Scientist: The target is a putative transcriptional regulator from Burkholderiaceae, possibly just one domain of it: MEFDIRRASDIGVAVRAARKAQRLRQDDAAGSIGVSESFLGKVENGAEGVYWGKLFQVLEGLGIHLVVDVPNGAGELFTREKMGLYERAARAERRRKKQESGMDRDAIATRELI

The starting minibinder is: SIKIRFDADFIEKAIAHNKSPEEAEAGKREVLDIFKEGGLSEESRERFREELKEEVKKRSGNKRKILEAMLEVLDE

The two are predicted to dock like this:
């Protein structure tokens, strides 16, 4: 399912709709995501001055992805910039490999529920 | 343009939060409202339907029943 986004209120509608589709109250969804109920309420109401990192935390917690269509000819440049980010992330991942068993505890528990 | 997309991650969250087929059944109207009011393209609808079908194959018990209920909304 894809929705066009032109403003913060469009994101707010999508967040509210995804929460309701999962049968979550605002307080339950906020707790599950790891943000305050007040912050989630601001996002759902289309507040424009929200922390970017917490906004992505809300989106990920509800299974929402932002997709950006780039102009023709920008696709290869986007790929090059993304590979630069992957290089930095790969360095961070190597530092975390010493703690790999602790890194996936919640993910392992989730998989075992299937 | 900028779009918001729901896919396999949304499906996994929905299974985790809808604890029974009865909860998924009660949520059908809200999913239908998202599709009607959100301007969902036929291409996006079909892609999501195919992802649901794949997830049904991977699941059993209540989780499978929940996904099958969601497919009914997309089948009209």
């Amino acid at each position: 399912m894809e929705f066009d986004i032109r403003r913060a209120s469009d994101i707010g509608v999508a967040v509210r709709a995804a929460r309701k589709a999962q049968r979550l109250r605002q307080d339950d969804a906020a707790g599950s995501i790891g943000v305050s109920e007040s912050f989630l309420g601001k996002v759902e109401n289309g507040a424009e001055g929200v922390y970017w990192g917490k906004l992505f935390q809300v989106l990920e917690g509800l299974g929402i992805h932002l997709v950006v269509d780039v102009p023709n000819g920008a696709g290869e440049l986007f790929t090059r910039e993304k590979m630069g980010l992957y290089e930095r992330a790969a360095r961070a991942e190597r530092r975390r490999k010493k703690q790999e068993s602790g890194m996936d505890r919640d993910a392992i528990a989730t998989r075992e529920l299937i | 343009s900028i779009k918001i997309r729901f896919d396999a991650d949304f499906i996994e969250k929905a299974i985790a939060h809808n604890k029974s087929p009865e909860e998924a059944e009660a949520g059908k109207r809200e999913v239908l409202d998202i599709f009607k009011e959100g301007g969902l393209s036929e291409e996006s609808r079909e892609r999501f339907r195919e992802e649901l079908k794949e997830e049904v194959k991977k699941r059993s018990g209540n989780k499978r029943k929940i996904l099958e209920a969601m497919l009914e909304v997309l089948d009209e």

Colleague: All structures and changes in binding here are computed, and none has been checked by measurement.

Scientist: The first round is F6Y, in the binder's opening strand. What happens?

Colleague: It is predicted to diminish binding. F6 pairs its backbone with target M1 and rests against target M1, A18 and I64. Tyrosine adds a hydroxyl that may be hard to accommodate in such nonpolar surroundings, but the variant has no reliable placement to check that against. The starting design stays the template.

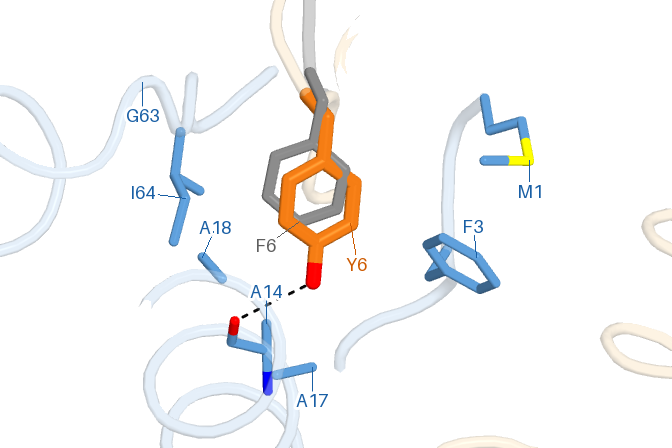
F6Y near target M1, A18 and I64, with the old side chain gray, the new one orange and target residues blue. In every panel, a dashed line is a polar contact in that particular model; a bond that most other predictions lack is treated as absent in the text.

Scientist: What about A26S, in a binder loop?

Colleague: The calculation disfavors it. The alanine only grazes target R23, and with serine the complex is modelled without confidence. So little contact doesn't explain the loss.

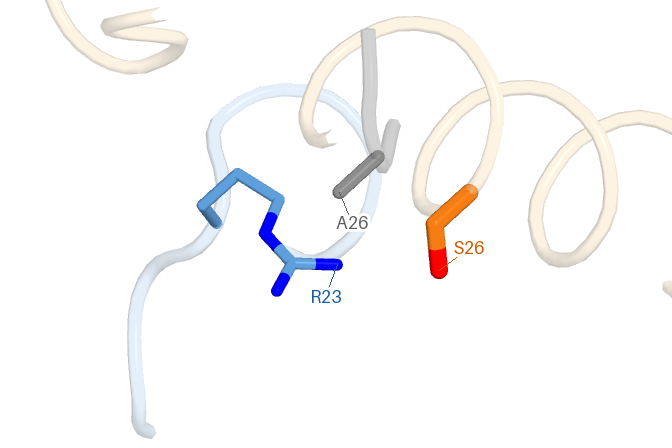
A26S beside target R23.

Scientist: And N18V, in the loop after the binder's first helix?

Colleague: That is a predicted gain. Asparagine merely skims target A21, Q22 and R23, whereas valine settles against Q22 and R23, plausibly using the nonpolar stretches of their side chains. Nearby, binder F10 gains a backbone hydrogen bond to target G63 and a contact with target I64. N18V enters the template.

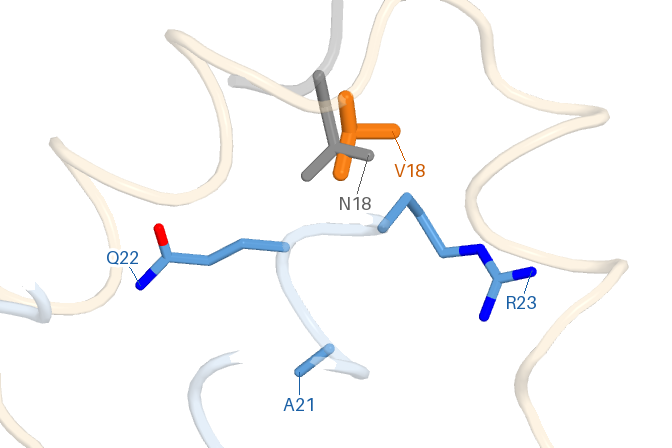
N18V with target A21, Q22 and R23.

Scientist: How does A14H fare, within that first helix?

Colleague: It gives a large predicted loss. Binder A14 lies just within reach of target Q22, and the histidine variant can't be placed with confidence. There may be too little room for a ring.

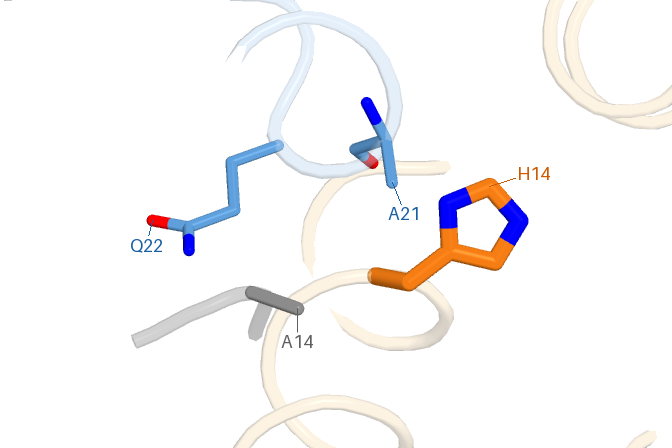
A14H near target A21 and Q22.

Scientist: Next comes H17N+S44E, in the binder's first and fourth helices.

Colleague: This is expected to be a weaker binder. Asparagine keeps histidine's hydrogen bond to target Q22 and its contacts with target Q22 and L24. Binder S44 had touched target M1 and hydrogen-bonded to the backbone of target E2, while glutamate only brushes E2. Repulsion between the acids is plausible, though the pair doesn't isolate it.

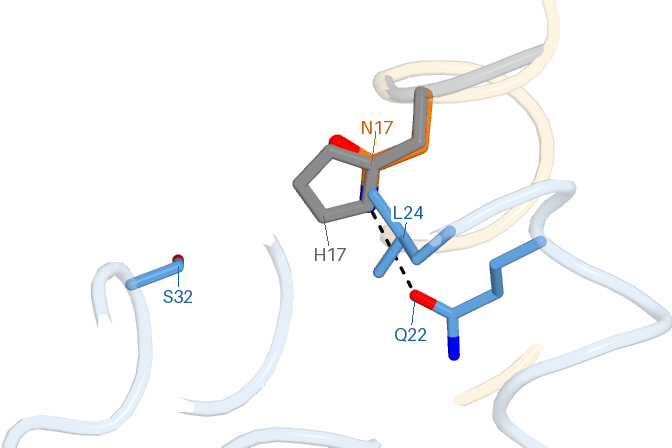
H17N with target Q22, L24 and S32.

Scientist: What of G38F+L40W, in the third helix and the loop after it?

Colleague: Predicted binding is about the same. Glycine hardly reaches the target, while phenylalanine lies across target F3, D10, V13 and A14. Tryptophan meets target M1 and F3, as leucine did. The extra bulk fits without evident benefit, so neither edit is kept.

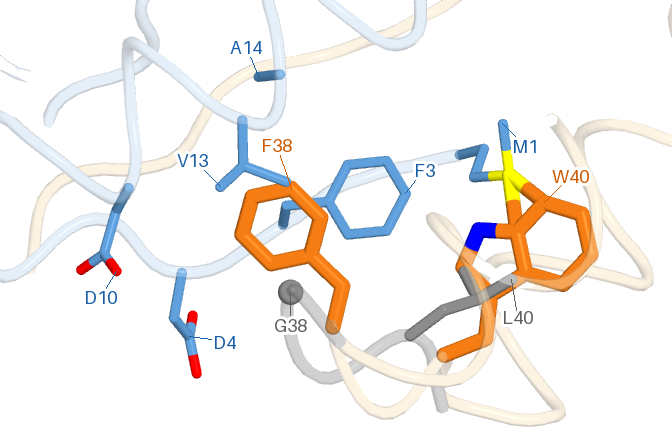
G38F+L40W with target M1, F3, D10, V13 and A14.

Scientist: And H17N+L71I, which reaches into the fifth helix?

Colleague: That pair is predicted to boost binding. Binder N17 retains the hydrogen bond to target Q22 and the contact with target L24. Position 71 makes no lasting target contact with either side chain, and elsewhere binder E37 comes against target V13. These contacts don't clearly explain the gain, and neither edit appears alone to claim it. Both join N18V in the template.

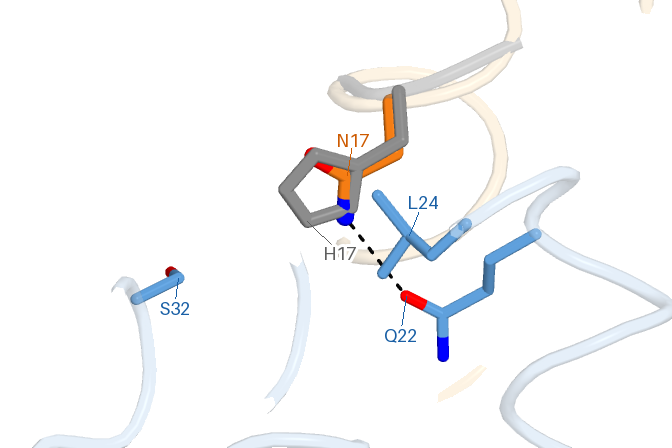
H17N beside target Q22, L24 and S32.

Scientist: What does F35V do in the third helix?

Colleague: The calculation strongly disfavors it. In the template, the binder's ring spans target M1, F3, A17 and A21, and valine reaches only F3. The smaller side chain probably leaves much of that hydrophobic patch uncovered.

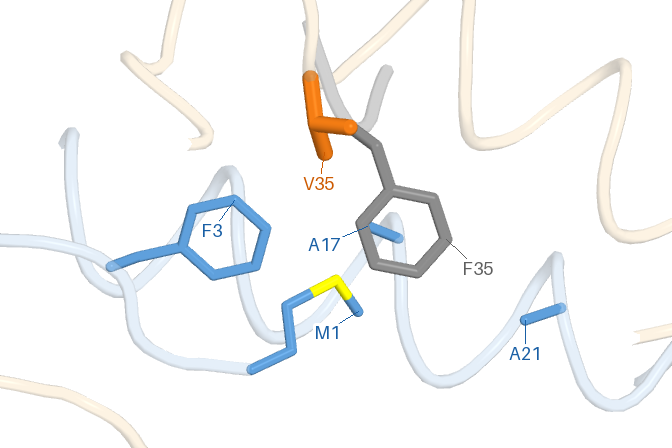
F35V with target M1, F3, A17 and A21.

Scientist: How about A14L+S44E?

Colleague: Expect a much weaker binder, by the prediction. Leucine makes fuller contact than alanine, against target A21 and Q22, but binder V18 and E23 lose their contacts with target R23. At 44, serine now only skims target M1 and E2, and glutamate skims just E2. Crowding at 14 would fit the histidine result, though either edit could be responsible.

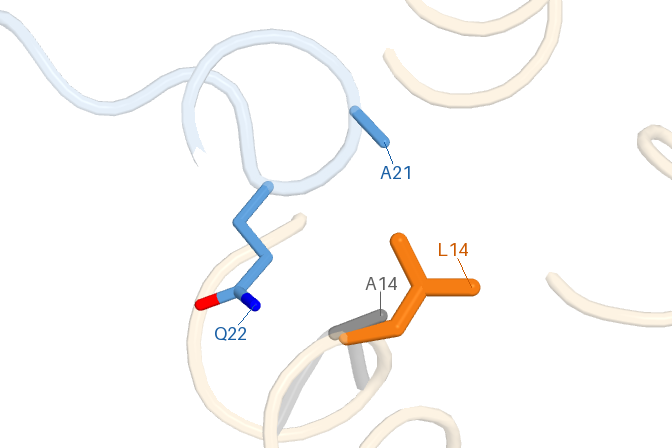
A14L near target A21 and Q22.

Scientist: What happens with S44H alone?

Colleague: The predicted loss is large. Histidine, like serine, sits at the fringe of target M1 and E2, so its own contacts don't explain it. Farther off, binder V31 and I34 leave target K20, and binder F35 leaves target A17. Since histidine isn't acidic, charge repulsion can't account for every loss at 44; a need for a small residue might.

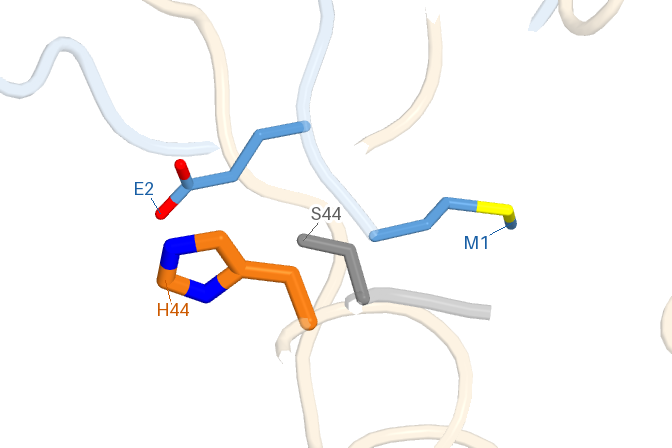
S44H near target M1 and E2, with the old binder laid onto the new pose.

Scientist: And F35P?

Colleague: It is predicted to diminish binding sharply, and no dependable complex emerges. Proline removes the ring that covered target M1, F3, A17 and A21. It also lacks the backbone NH needed for helical hydrogen bonding, so it may distort the binder's third helix.

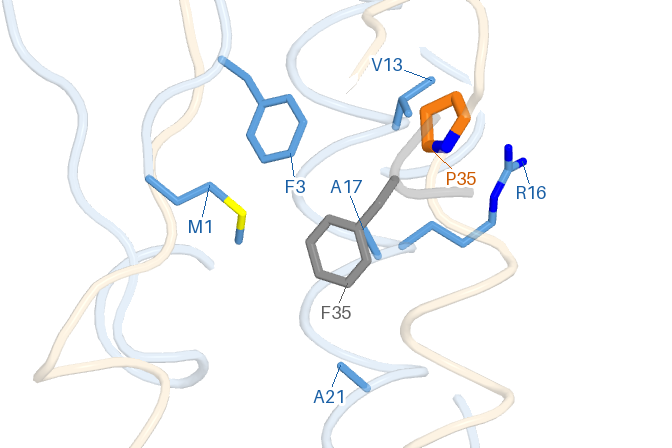
F35P near target M1, F3, A17 and A21, with the variant laid onto the earlier design's pose.

Scientist: What does G38A do in the same helix?

Colleague: The calculation finds essentially no change. Alanine turns glycine's glancing approach to target F3 into a proper contact, while contacts elsewhere are both gained and lost. As with phenylalanine, the position seems tolerant. The template keeps glycine.

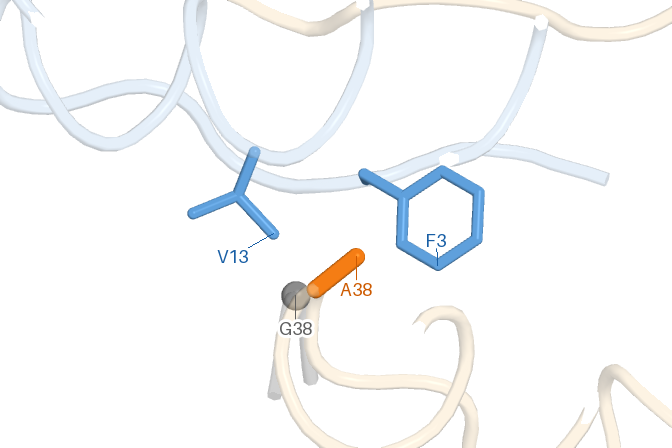
G38A with target F3 and V13.

Scientist: Now E51S, in the fourth helix?

Colleague: That comes out as a predicted loss. Neither side chain touches the target consistently, though binder F6 loses target A14 and binder E37 loses target V13. Any effect is presumably indirect, perhaps because serine supports a helix less well than glutamate.

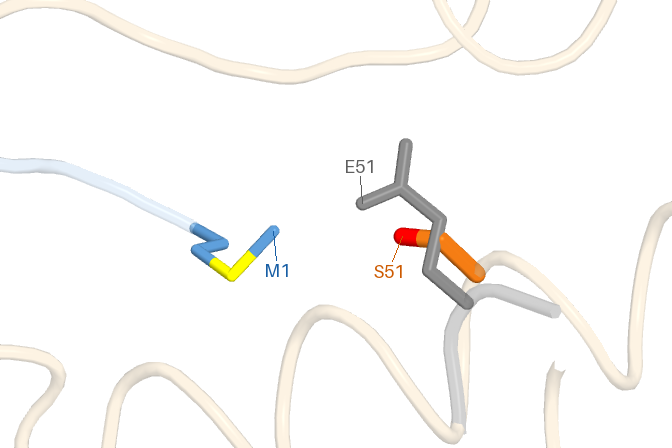
E51S with target M1.

Scientist: How does K13Q+I34E turn out, in the first and third helices?

Colleague: It is heavily disfavored by the calculation. Glutamine keeps lysine's contact with target L62 and adds a hydrogen bond to the backbone of target E60. Isoleucine lay against target A17 and K20, but glutamate holds only A17. The salt bridge from binder E30 to target K20 also goes, as do the contacts of binder V18 and E23 with target R23. The blame can't be divided between the edits.

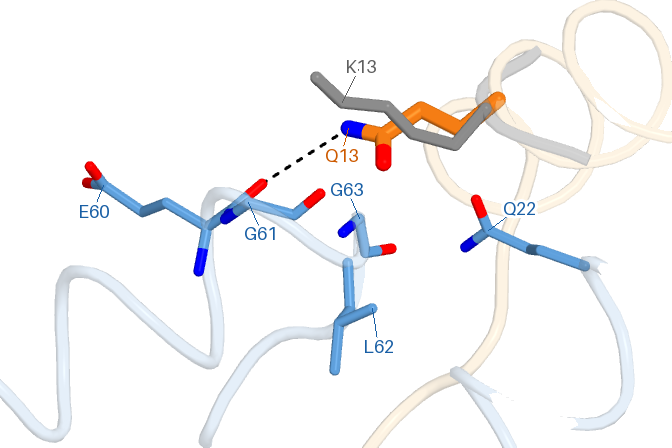
K13Q with target E60, G61, L62 and G63.

Scientist: And I2L+S44E, which alters the opening strand too?

Colleague: A large loss is predicted, with no trustworthy arrangement of the chains. Binder I2 pairs its backbone with target I5 and nestles against target I5 and L66. Isoleucine's branching near the backbone generally suits strands better than leucine's shape, but S44E has accompanied other losses, so I2L's share is unknown.

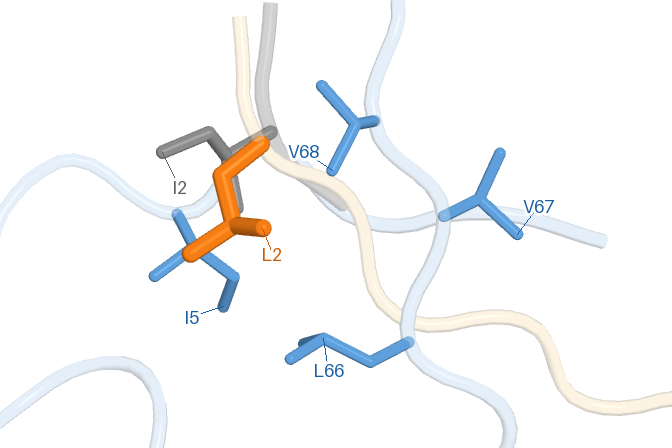
I2L near target I5, L66, V67 and V68.

Scientist: What about E23S, in the second helix?

Colleague: This is expected to be a far weaker binder. Binder E23 lies against target R23 and shares a backbone hydrogen bond with it. Serine gives up both length and a negative charge beside that arginine, either of which could matter, but the variant's placement is too uncertain to say.

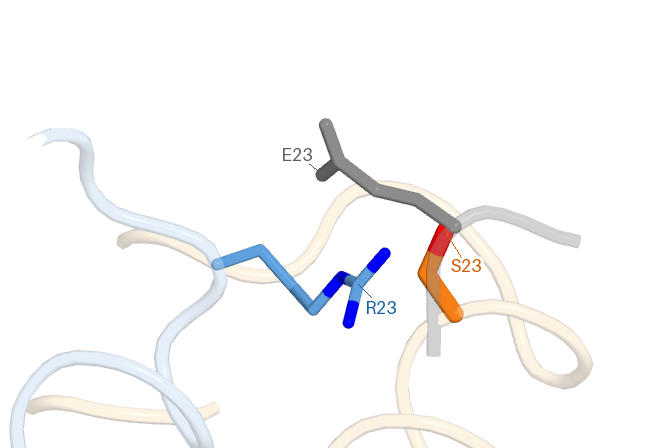
E23S beside target R23.

Scientist: And R5K+F35Y?

Colleague: Together they bring a steep predicted loss, and the binder's position becomes uncertain. Binder R5 forms a salt bridge with target E2, leans on target V67 and pairs its backbone with target H65. Lysine keeps the charge but lacks arginine's broad hydrogen-bonding tip. Tyrosine would bring a hydroxyl to the nonpolar patch beneath binder F35. Either change might be the cause.

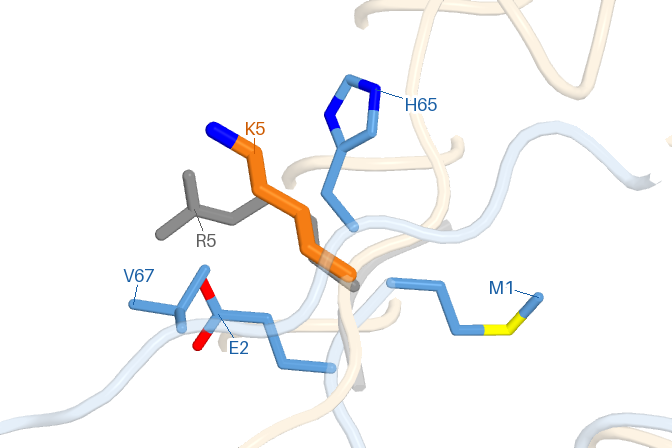
R5K with target M1, E2, H65 and V67.

Scientist: How does I34E+G38L do, with both in the third helix?

Colleague: It is about level with the template in the calculation. This time glutamate keeps target A17 and forms salt bridges with target R16 and K20, while leucine reaches target F3, V13 and A14, well beyond glycine. Meanwhile binder R5 loses its salt bridge to target E2, and binder D7 its hydrogen bond to target H65. The changes may offset each other, and neither edit is kept.

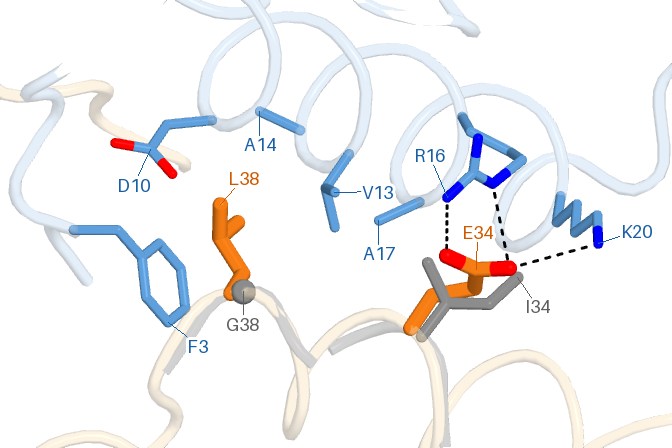
I34E+G38L with target F3, V13, A14, R16, A17 and K20.

Scientist: And V31F+G38L, along the same helix?

Colleague: That is predicted to diminish binding greatly. Leucine makes the same contacts as in the previous round. Valine touched target K20 and A21, whereas phenylalanine keeps only A21, and binder F6, F10 and V18 lose target A14, I64 and R23, respectively. Since G38L was tolerated with I34E, the bulky ring is the likelier cause, although it isn't isolated.

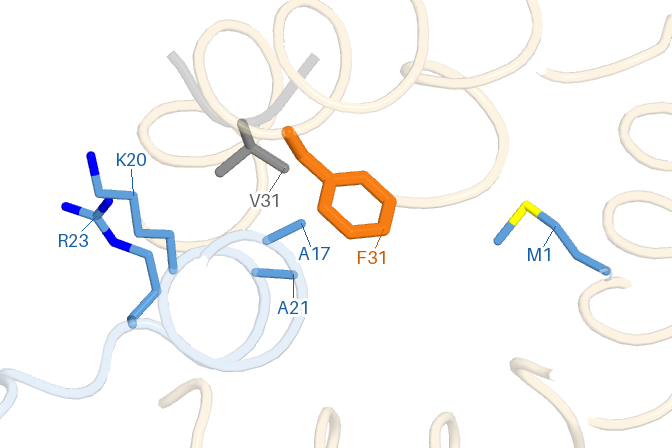
V31F with target A17, K20, A21 and R23.

Scientist: Which design comes out best overall?

Colleague: The template carrying H17N+N18V+L71I, which has a confidently modelled interface and is expected to be a much stronger binder than the start: SIKIRFDADFIEKAIANVKSPEEAEAGKREVLDIFKEGGLSEESRERFREELKEEVKKRSGNKRKILEAMIEVLDE

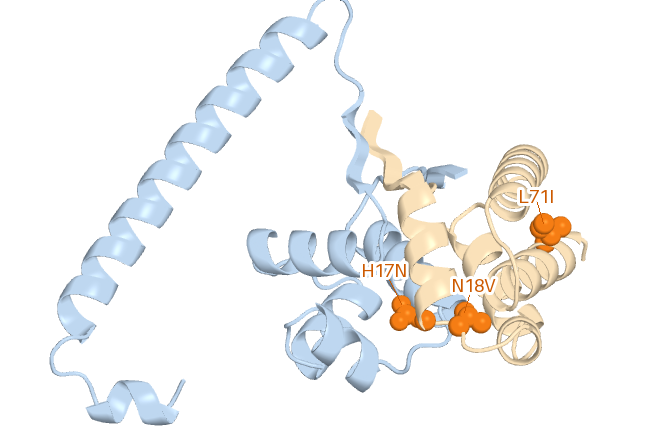
The final complex, with the target pale blue, the binder pale orange and side chains that differ from the start as orange spheres.

Scientist: So what does this target want from a binder?

Colleague: The predictions favor a strand at binder positions 1 to 6 that hydrogen-bonds, backbone to backbone, with target M1, F3 and I5 on one side and H65, V67 and D69 on the other. In the best design, binder I2 and I4 supply branched hydrophobic side chains, while binder K3 and R5 offer positive charges to target E2.

They also favor phenylalanine at binder 6 and 35, covering the nonpolar surface around target M1, F3, A17, A18 and A21, with binder F10 alongside. Around target Q22 and R23, the preferred set is a hydrogen-bonding side chain at binder 17, valine at 18 and glutamate at 23. Isoleucine at 71 comes with the gain, but its own contribution is unresolved.

The calculations argue against a hydroxyl on the ring at binder 6, against valine or proline at 35, and against serine at 23, 26 or 51. They lean toward keeping 14, 31 and 44 small, although the evidence at 31 comes only from a paired edit. Binder 38 can take larger side chains, but its added contacts never come with a predicted gain.